Design review of a minibinder against a Leptospira O-methyltransferase

Target sequence: MSKGSPPGKYGTSIFLNGLEEKIDSDLIPRPIEILFQMEKEAAELGVPVLTPASGAVLRFFVENEQPKEILELGTGYGVSLFWMASGLKVSSKIVSLEREINYITKVRSYLEKHPFENLDIHLLKVHCLHYLKEICGNPNVSWTAKFVFVDCDKVLYPEIFRILKRLQPDTAVFDNVLWHGRIFDPSRQAPSDKAVREFWNEVQNSNLAYTLFPVGDGLLKIRFK

Starting binder sequence: MKLKLKKDEYEIDVESIKGLSIILDEEGLIIFDPNGKELIKLSVTEEERAKYYREIIEYVTSN

Co-folded model of the target and the binder:
């Protein structure tokens, strides 16, 4: 909190120590009970997952847009998948891509416990860029996803953004765009740090409408249409 | 739509089954229905893996 800031401009901060955890535990309802089990098991394994506040925001986007098809780049432990799925009210398709078999196996077990009967959910063991490049390079494939959620390897973000500018979904949402604050730390120069900064530079110069939601590690919503 | 494999030796009618989990890697191809039932499990060559990768993407984007 900045010393000397007037109240109501910089005097209210949601980044107070411990506040995000209290918000997630006390103020963010889970739309389906299995999310509590998934969060608990991820914490026990040390697997980072979308925070409940970020999940609720992502679900809100999906509820508001009701896309007929969602593409998720990076299934992970399935938390974001379940938040998005819980927001869909009509028959819709979700294609969720993951490289790691252990994640796919675990997500499949959760889907067996909590099927989404109105949804057609495909889990594919594939590399996100290989999937997108096949769509771009294959005349027998048409692009159909209207909503894209991106939560894969951060080094891929600039190239994914360039491909999405060609493919023209309605909306894309990128997770981790603050990269734990590393985007503002000049001492952090790993390939992922450079890639997220390059991604931001390209988004800011793109003339596309976008909004940063400062929940979790930052959700960036980009409109292409 | 029917997903045909191994020169049509194996066939899966995917239009009657919503949501497939598809694993394709160096160890082979495994397809599960939404209830966890293993529909197919095949070993694949590198050439078959590339072909099925393309066919799977065509399937999931067409439906």
């Amino acid at each position: 909190m900045s010393k000397g800031s007037p109240p109501g401009k910089y005097g209210t901060s949601i980044f107070l120590n411990g506040l995000e955890e209290k918000i997630d535990s006390d103020l963010i309802p889970r739309p389906i009970e299995i999310l509590f089990q998934m969060e608990k098991e991820a914490a026990e394994l040390g697997v980072p997952v979308l925070t409940p506040a970020s999940g609720a925001v992502l679900r809100f986007f999906v509820e508001n847009e009701q896309p007929k098809e969602i593409l998720e780049l990076g299934t992970g432990y399935g938390v974001s998948l379940f938040w998005m799925a819980s927001g869909l009210k009509v028959s819709s398709k979700i294609v969720s891509l993951e490289r790691e078999i252990n994640y796919i196996t675990k997500v499949r077990s959760y889907l067996e416990k909590h099927p989404f009967e109105n949804l057609d959910i495909h889990l594919l063991k594939v590399h996100c860029l290989h999937y997108l490049k096949e769509i771009c390079g294959n005349p027998n494939v048409s692009w159909t996803a209207k909503f894209v959620f991106v939560d894969c390897d951060k080094v891929l973000y600039p190239e994914i953004f360039r491909i999405l500018k060609r493919l023209q979904p309605d909306t894309a949402v990128f997770d981790n765009v603050l990269w734990h604050g590393r985007i503002f730390d000049p001492s952090r120069q790993a390939p992922s740090d450079k890639a997220v900064r390059e991604f931001w530079n390209e988004v800011q110069n793109s003339n596309l409408a976008y909004t940063l939601f400062p929940v979790g590690d930052g959700l960036l919503k980009i409109r292409f249409k | 739509m029917k997903l045909k494999l191994k020169k049509d030796e194996y066939e899966i009618d995917v239009e009657s089954i919503k949501g497939l989990s598809i694993i394709l890697d160096e160890e082979g191809l495994i397809i599960f229905d939404p209830n966890g039932k293993e529909l197919i499990k095949l070993s694949v060559t590198e050439e078959e893996r590339a072909k099925y990768y393309r066919e799977i993407i065509e399937y999931v984007t067409s439906n």

The site centres on the target strand running from Asp120 to Lys125. The binder's third strand pairs with it, while the binder's helix lies across target Val95, Leu124, Tyr131 and their neighbours. The binder has 63 residues, so every higher residue number below belongs to the target. All structures and binding effects here are computed, and only experiments could confirm them.

Trial 1. The changes are p.Lys18Leu/p.Ile22Val/p.Arg54His. Binder loop residue Lys18 grazes target Leu119 and Asp120, strand residue Ile22 makes backbone hydrogen bonds with Leu123 and Lys125, and helix residue Arg54 rests on Glu134. Computed for this combination: much weaker binding than the running best, the starting design. No reliable bound pose emerges, and the loss cannot be assigned to any one change.

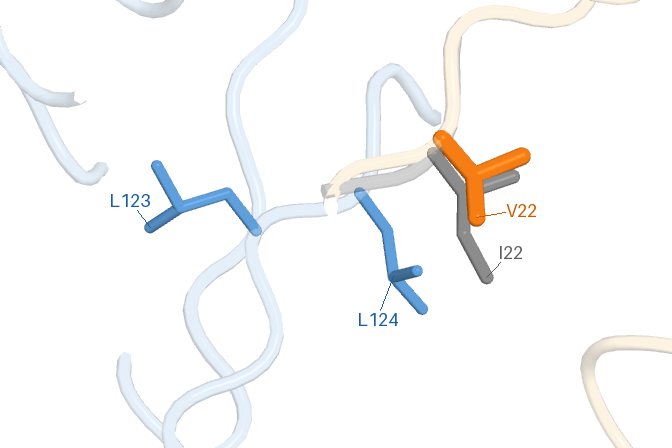
The p.Ile22Val change beside target Leu123 and Leu124, with the old side chain gray, the new one orange and target residues blue. The close-ups each come from a single predicted structure, whose polar contacts are dashed; the description keeps to bonds found in a majority of the models.

Trial 2. The change p.Gly36Lys replaces a binder loop glycine that lightly touches target Arg108 and Glu112. Next to the running best, this variant is predicted to bind far worse. It cannot be placed confidently on the target. The loop may need glycine's small size or backbone freedom.

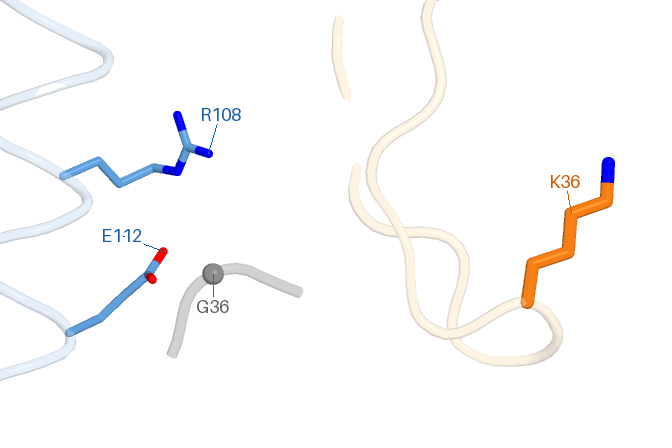
The p.Gly36Lys variant laid onto the earlier design's pose, near target Arg108 and Glu112.

Trial 3. The change p.Leu20Tyr affects a binder strand residue that lies against target His122 and hydrogen-bonds through its backbone to His122 and Leu123. There is reason to expect that it makes binding much weaker. The bound arrangement becomes uncertain, perhaps because an aromatic ring is too bulky where the strands meet.

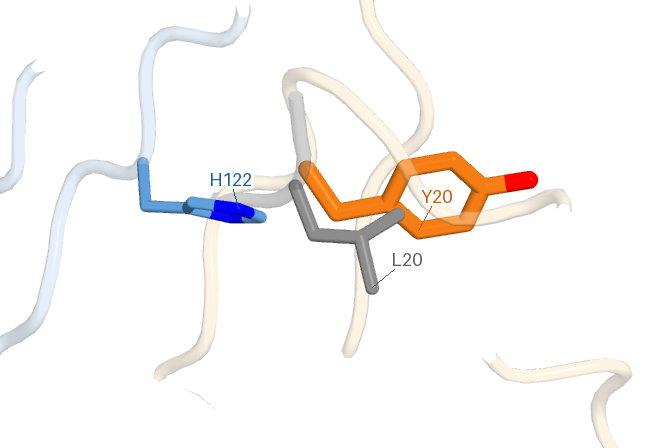
The p.Leu20Tyr change beside target His122.

Trial 4. In p.Arg54Tyr, tyrosine replaces the binder helix arginine resting on target Glu134. If this change is made, the binder is expected to bind worse. Tyrosine still touches Glu134, but binder Glu58 loses target Asn138 and Val141, and binder Ile23 loses Ile104. A positive charge probably suits the neighbouring glutamate better.

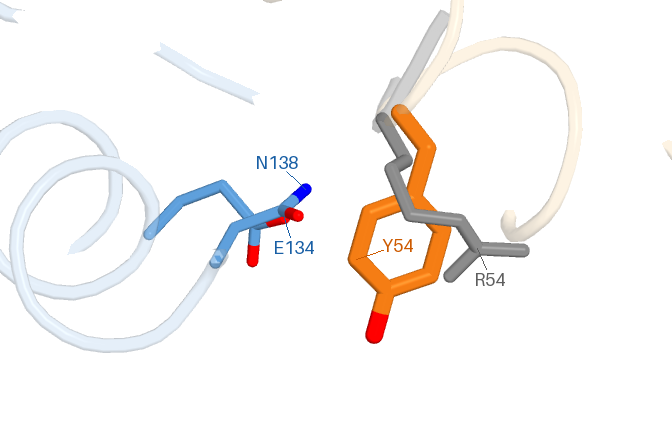
The p.Arg54Tyr change with target Glu134 and Asn138.

Trial 5. Consider p.Leu20Pro/p.Glu58Ala/p.Thr61Asn. Binder Leu20 pairs with the target strand, while in the helix Glu58 contacts target Asn138 and Val141, and Thr61 contacts Ile135 and Val141. Together the changes worsen predicted binding. Pro20 still touches His122 but loses both backbone hydrogen bonds, Ala58 loses the Asn138 bond, and Asn61 trades Ile135 packing for a hydrogen bond to Tyr131. Disrupted strand pairing may contribute, since proline has no backbone NH.

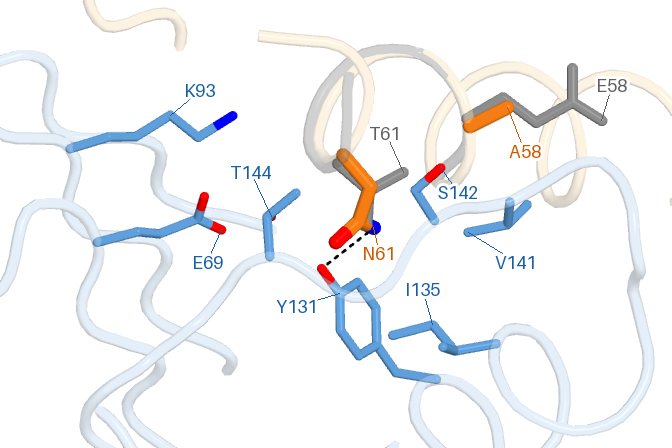
The p.Glu58Ala/p.Thr61Asn changes among target residues including Tyr131, Ile135 and Val141.

Trial 6. The change p.Gly36His puts a ring on the binder loop position that skims target Arg108 and Glu112. Computed for this variant: weaker binding. His36 contacts both residues and hydrogen-bonds to Arg108, while binder Ile23 loses target Ile104. The added contacts apparently do not repay the cost of replacing glycine.

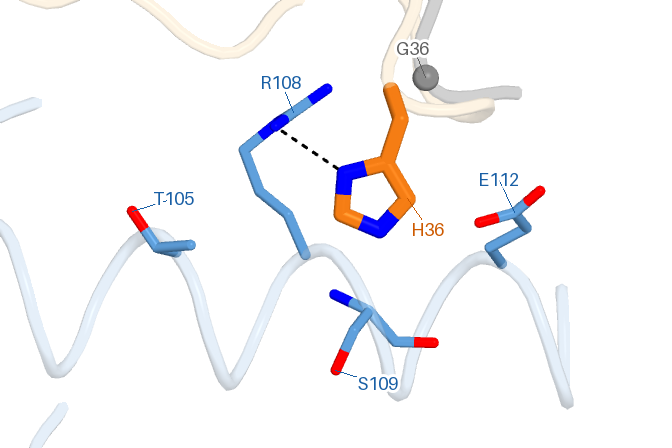
The p.Gly36His change with target Thr105, Arg108, Ser109 and Glu112.

Trial 7. The change p.Ser62Asn sits at the end of the binder helix, where serine only brushes target Lys93. Next to the running best, the variant is predicted to bind better, and it is carried forward. Asn62 hydrogen-bonds to the backbone of target Asn140 and Ser142, so its longer amide side chain probably fastens the helix end to this loop. Elsewhere, binder Ile22 gains contact with target Leu124, and binder Tyr59 loses His122.

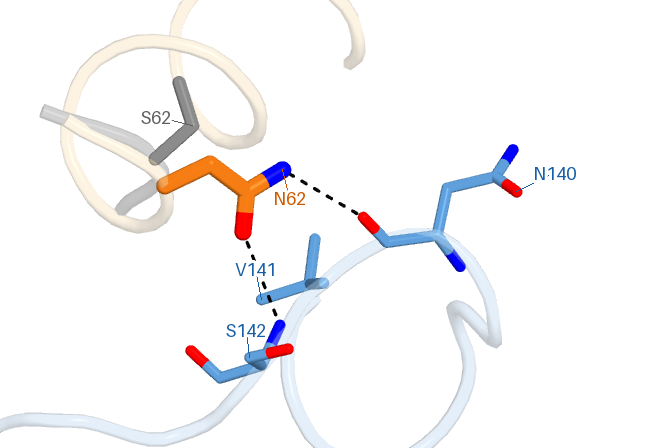
The p.Ser62Asn change with target Asn140, Val141 and Ser142.

Trial 8. The change is p.Lys18Arg. In the running best, binder Lys18 hydrogen-bonds to the backbone of target Glu117 and lies against Asp120. There is reason to expect stronger binding with arginine, and it is kept alongside Asn62. Arg18 retains the hydrogen bond, rests against Glu117 and adds a backbone bond with Ile121, which plausibly extends the strand pairing. Binder Ile56 also contacts target Leu124, while Gly19 loses its bond to Asp120.

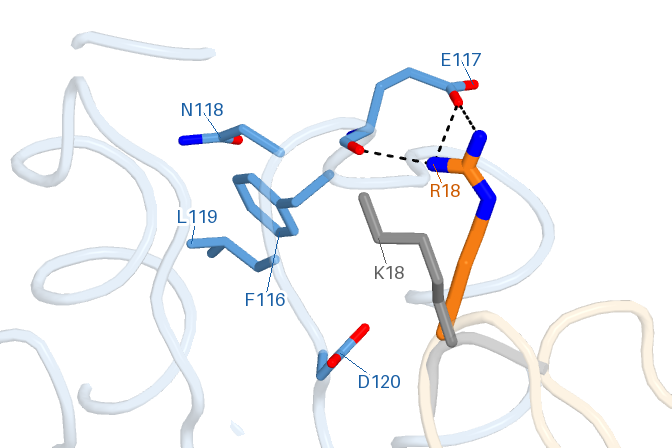
The p.Lys18Arg change beside the target segment from Phe116 to Asp120.

Trial 9. Here p.Leu20Pro is made alone, at the binder residue whose backbone bonds to target His122 and Leu123. With this change, the binder is predicted to bind far worse. Pro20 still touches His122, but both bonds disappear, as does the bond from binder Arg18 to target Ile121. Binder Ile56 and Val60 also lose packing contacts. Proline likely interrupts the pairing that positions the rest of the interface.

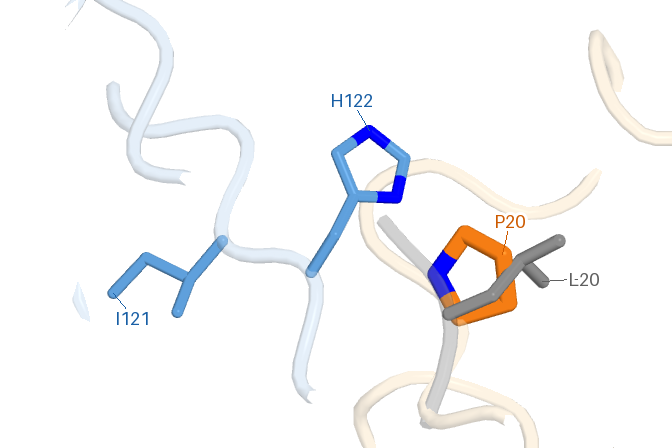
The p.Leu20Pro change with target Ile121 and His122.

Trial 10. Consider p.Gly36Tyr, at the binder glycine just within reach of target Arg108 and Glu112. It greatly worsens predicted binding and leaves no dependable pose. Lysine, histidine and tyrosine all lose here, which suggests a constraint of space or loop shape more than charge.

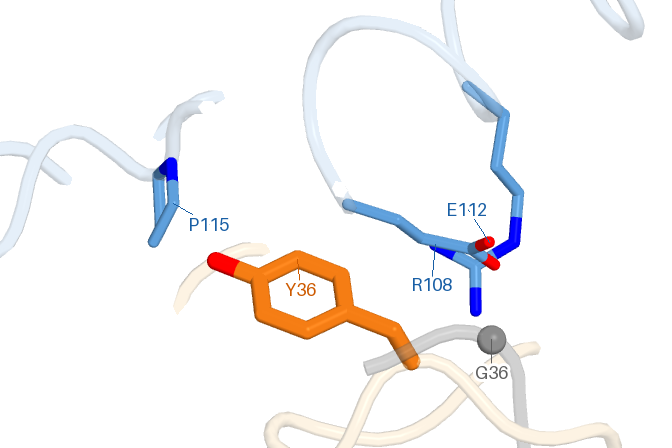
The p.Gly36Tyr change with target Arg108, Glu112 and Pro115.

Trial 11. The changes are p.Asp25Trp/p.Pro34Asn/p.Ile57Leu. Binder strand residue Asp25 forms a salt bridge with target Lys125, loop residue Pro34 grazes Glu112, and helix residue Ile57 sits against Tyr131 and Glu134. Computed for this set: much weaker binding. No trustworthy pose is found. Tryptophan cannot keep the salt bridge, although either of the other changes could also be responsible.

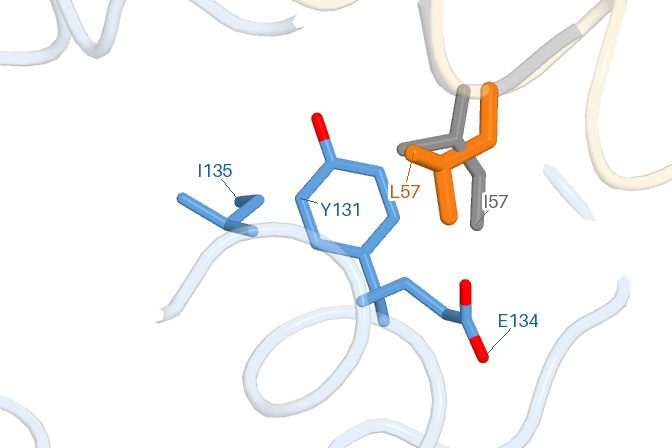
The p.Ile57Leu change with target Tyr131, Glu134 and Ile135.

Trial 12. The change p.Val60Gln replaces a binder helix valine that nestles among target Val95, His122, Leu124 and Tyr131, with its backbone bonded to Lys93. Next to the running best, the variant is expected to bind far worse. Its placement is unresolved. A longer, polar side chain probably fits this largely hydrophobic patch poorly.

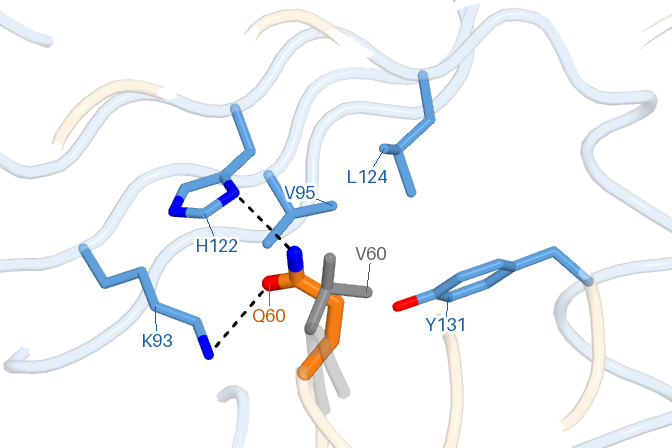
The p.Val60Gln change with target Lys93, Val95, His122, Leu124 and Tyr131.

Trial 13. The change p.Gly19Tyr lies just before the binder's pairing strand, where glycine has only marginal contact with target Asp120, Ile121 and His122. There is reason to expect much weaker binding. Tyr19 reaches Pro115, Phe116 and Ile121 and hydrogen-bonds to the Phe116 backbone, and binder Arg18 and Gly36 gain polar contacts. However, binder Leu20 loses its bond to His122, and Ile23 loses Ile104. The strand may be displaced, but the contacts do not explain so large a loss.

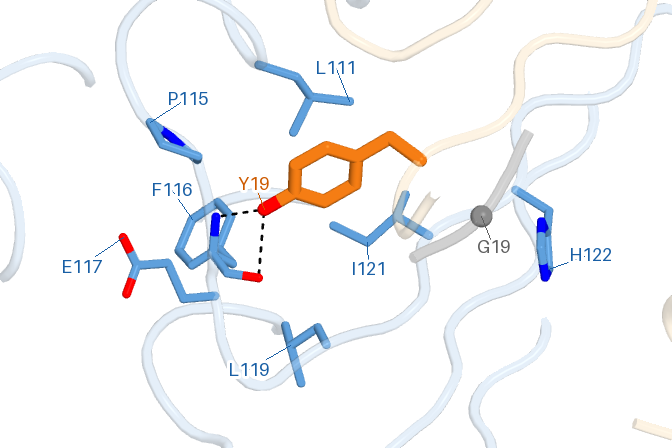
The p.Gly19Tyr change among target residues including Pro115, Phe116, Ile121 and His122.

Trial 14. The changes are p.Ile17Met/p.Leu20Arg/p.Ile23Val. Binder loop residue Ile17 skims target Asp120, Leu20 engages His122 and Leu123, and strand residue Ile23 lies against Ile101, Ile104 and Lys125. If all three are made, the binder is predicted to bind far worse. No clear pose results. A charge at position 20 or reduced packing at 23 could be the cause, but neither is tested alone.

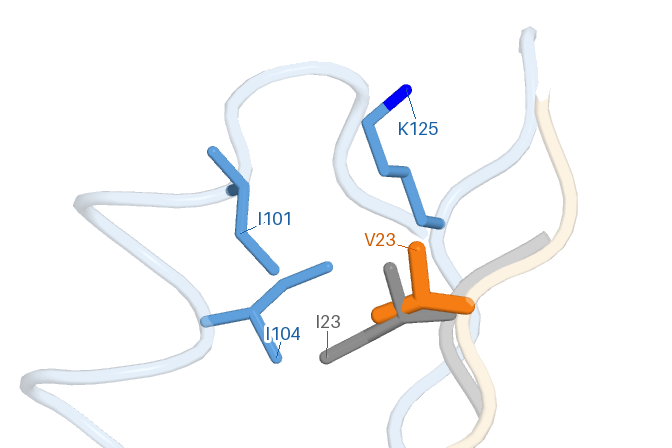
The p.Ile23Val change with target Ile101, Ile104 and Lys125.

Trial 15. Consider p.Phe32Val, in the binder's fourth strand, where the ring rests on target Arg108. It sharply worsens predicted binding. Valine still touches Arg108, but binder Arg18 loses its backbone bond with target Ile121, and Ile56 loses Leu124. New bonds link binder Arg18 to Leu119 and Gly19 to Asp120. An aromatic face probably suits arginine better, and it may also support the binder's fold.

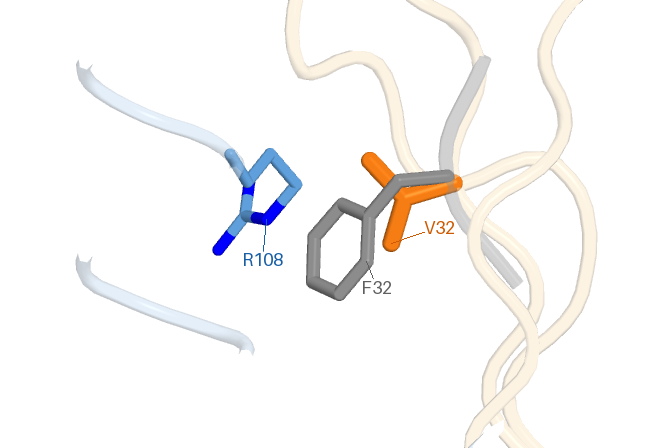
The p.Phe32Val change beside target Arg108.

Trial 16. The changes are p.Ile17Thr/p.Tyr53Phe/p.Thr61Val. Binder Ile17 grazes target Asp120. In the helix, Tyr53 lies against Val126 and His130 and hydrogen-bonds to the latter, while Thr61 contacts Ile135 and Val141 and bonds through its backbone to Thr144. Computed for this combination: tighter binding, so all three are kept. Thr17 remains peripheral, Phe53 loses the hydrogen bond but adds contact with Glu134, and Val61 keeps threonine's contacts and adds a backbone bond to Lys93. Binder Ile56 loses Leu124, and Val60 loses Tyr131. Removing two hydroxyls may make the helix face easier to bury, though no single change can be credited.

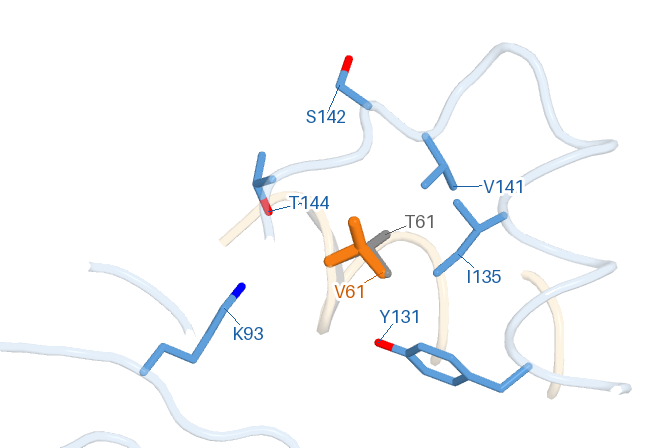
The p.Thr61Val change among target residues including Lys93, Ile135, Val141 and Thr144.

The best design overall carries p.Ile17Thr/p.Lys18Arg/p.Tyr53Phe/p.Thr61Val/p.Ser62Asn. It is predicted to bind far better than the starting design, and its interface is modelled with confidence.

Final binder sequence: MKLKLKKDEYEIDVESTRGLSIILDEEGLIIFDPNGKELIKLSVTEEERAKYFREIIEYVVNN

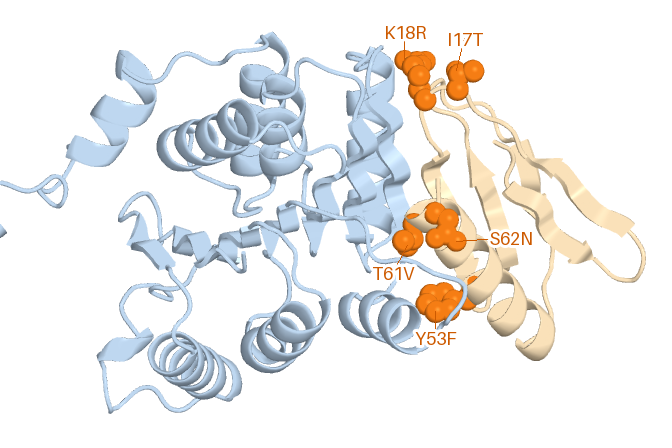
The final complex, with the target pale blue, the binder pale orange and side chains that differ from the start as orange spheres.

The predictions favor a binder whose backbone at positions 18, 20 and 22 pairs with target Ile121, Leu123 and Lys125. Around that pairing, they favor arginine at 18 beside target Glu117, leucine at 20 against His122 and phenylalanine at 32 against Arg108. Binder Ile23 supplies hydrophobic contact with Ile101, and Asp25 a salt bridge to Lys125, although neither is varied alone.

On the binder helix, the favored face is hydrophobic: Phe53 on target Val126 and His130, Ile57 on Tyr131, Val60 on Val95 and Leu124, and Val61 on Ile135 and Val141. Of these, only position 60 is tested by itself. Polar residues suit the edges, with arginine retained at 54, Glu58 bonding to target Asn138 and Asn62 reaching the backbone of Asn140 and Ser142.

The predictions argue against proline or tyrosine at binder position 20, valine at 32, tyrosine at 54 and glutamine at 60. They also favor keeping Gly19 and Gly36, where the larger side chains tried lower predicted binding even when they add contacts.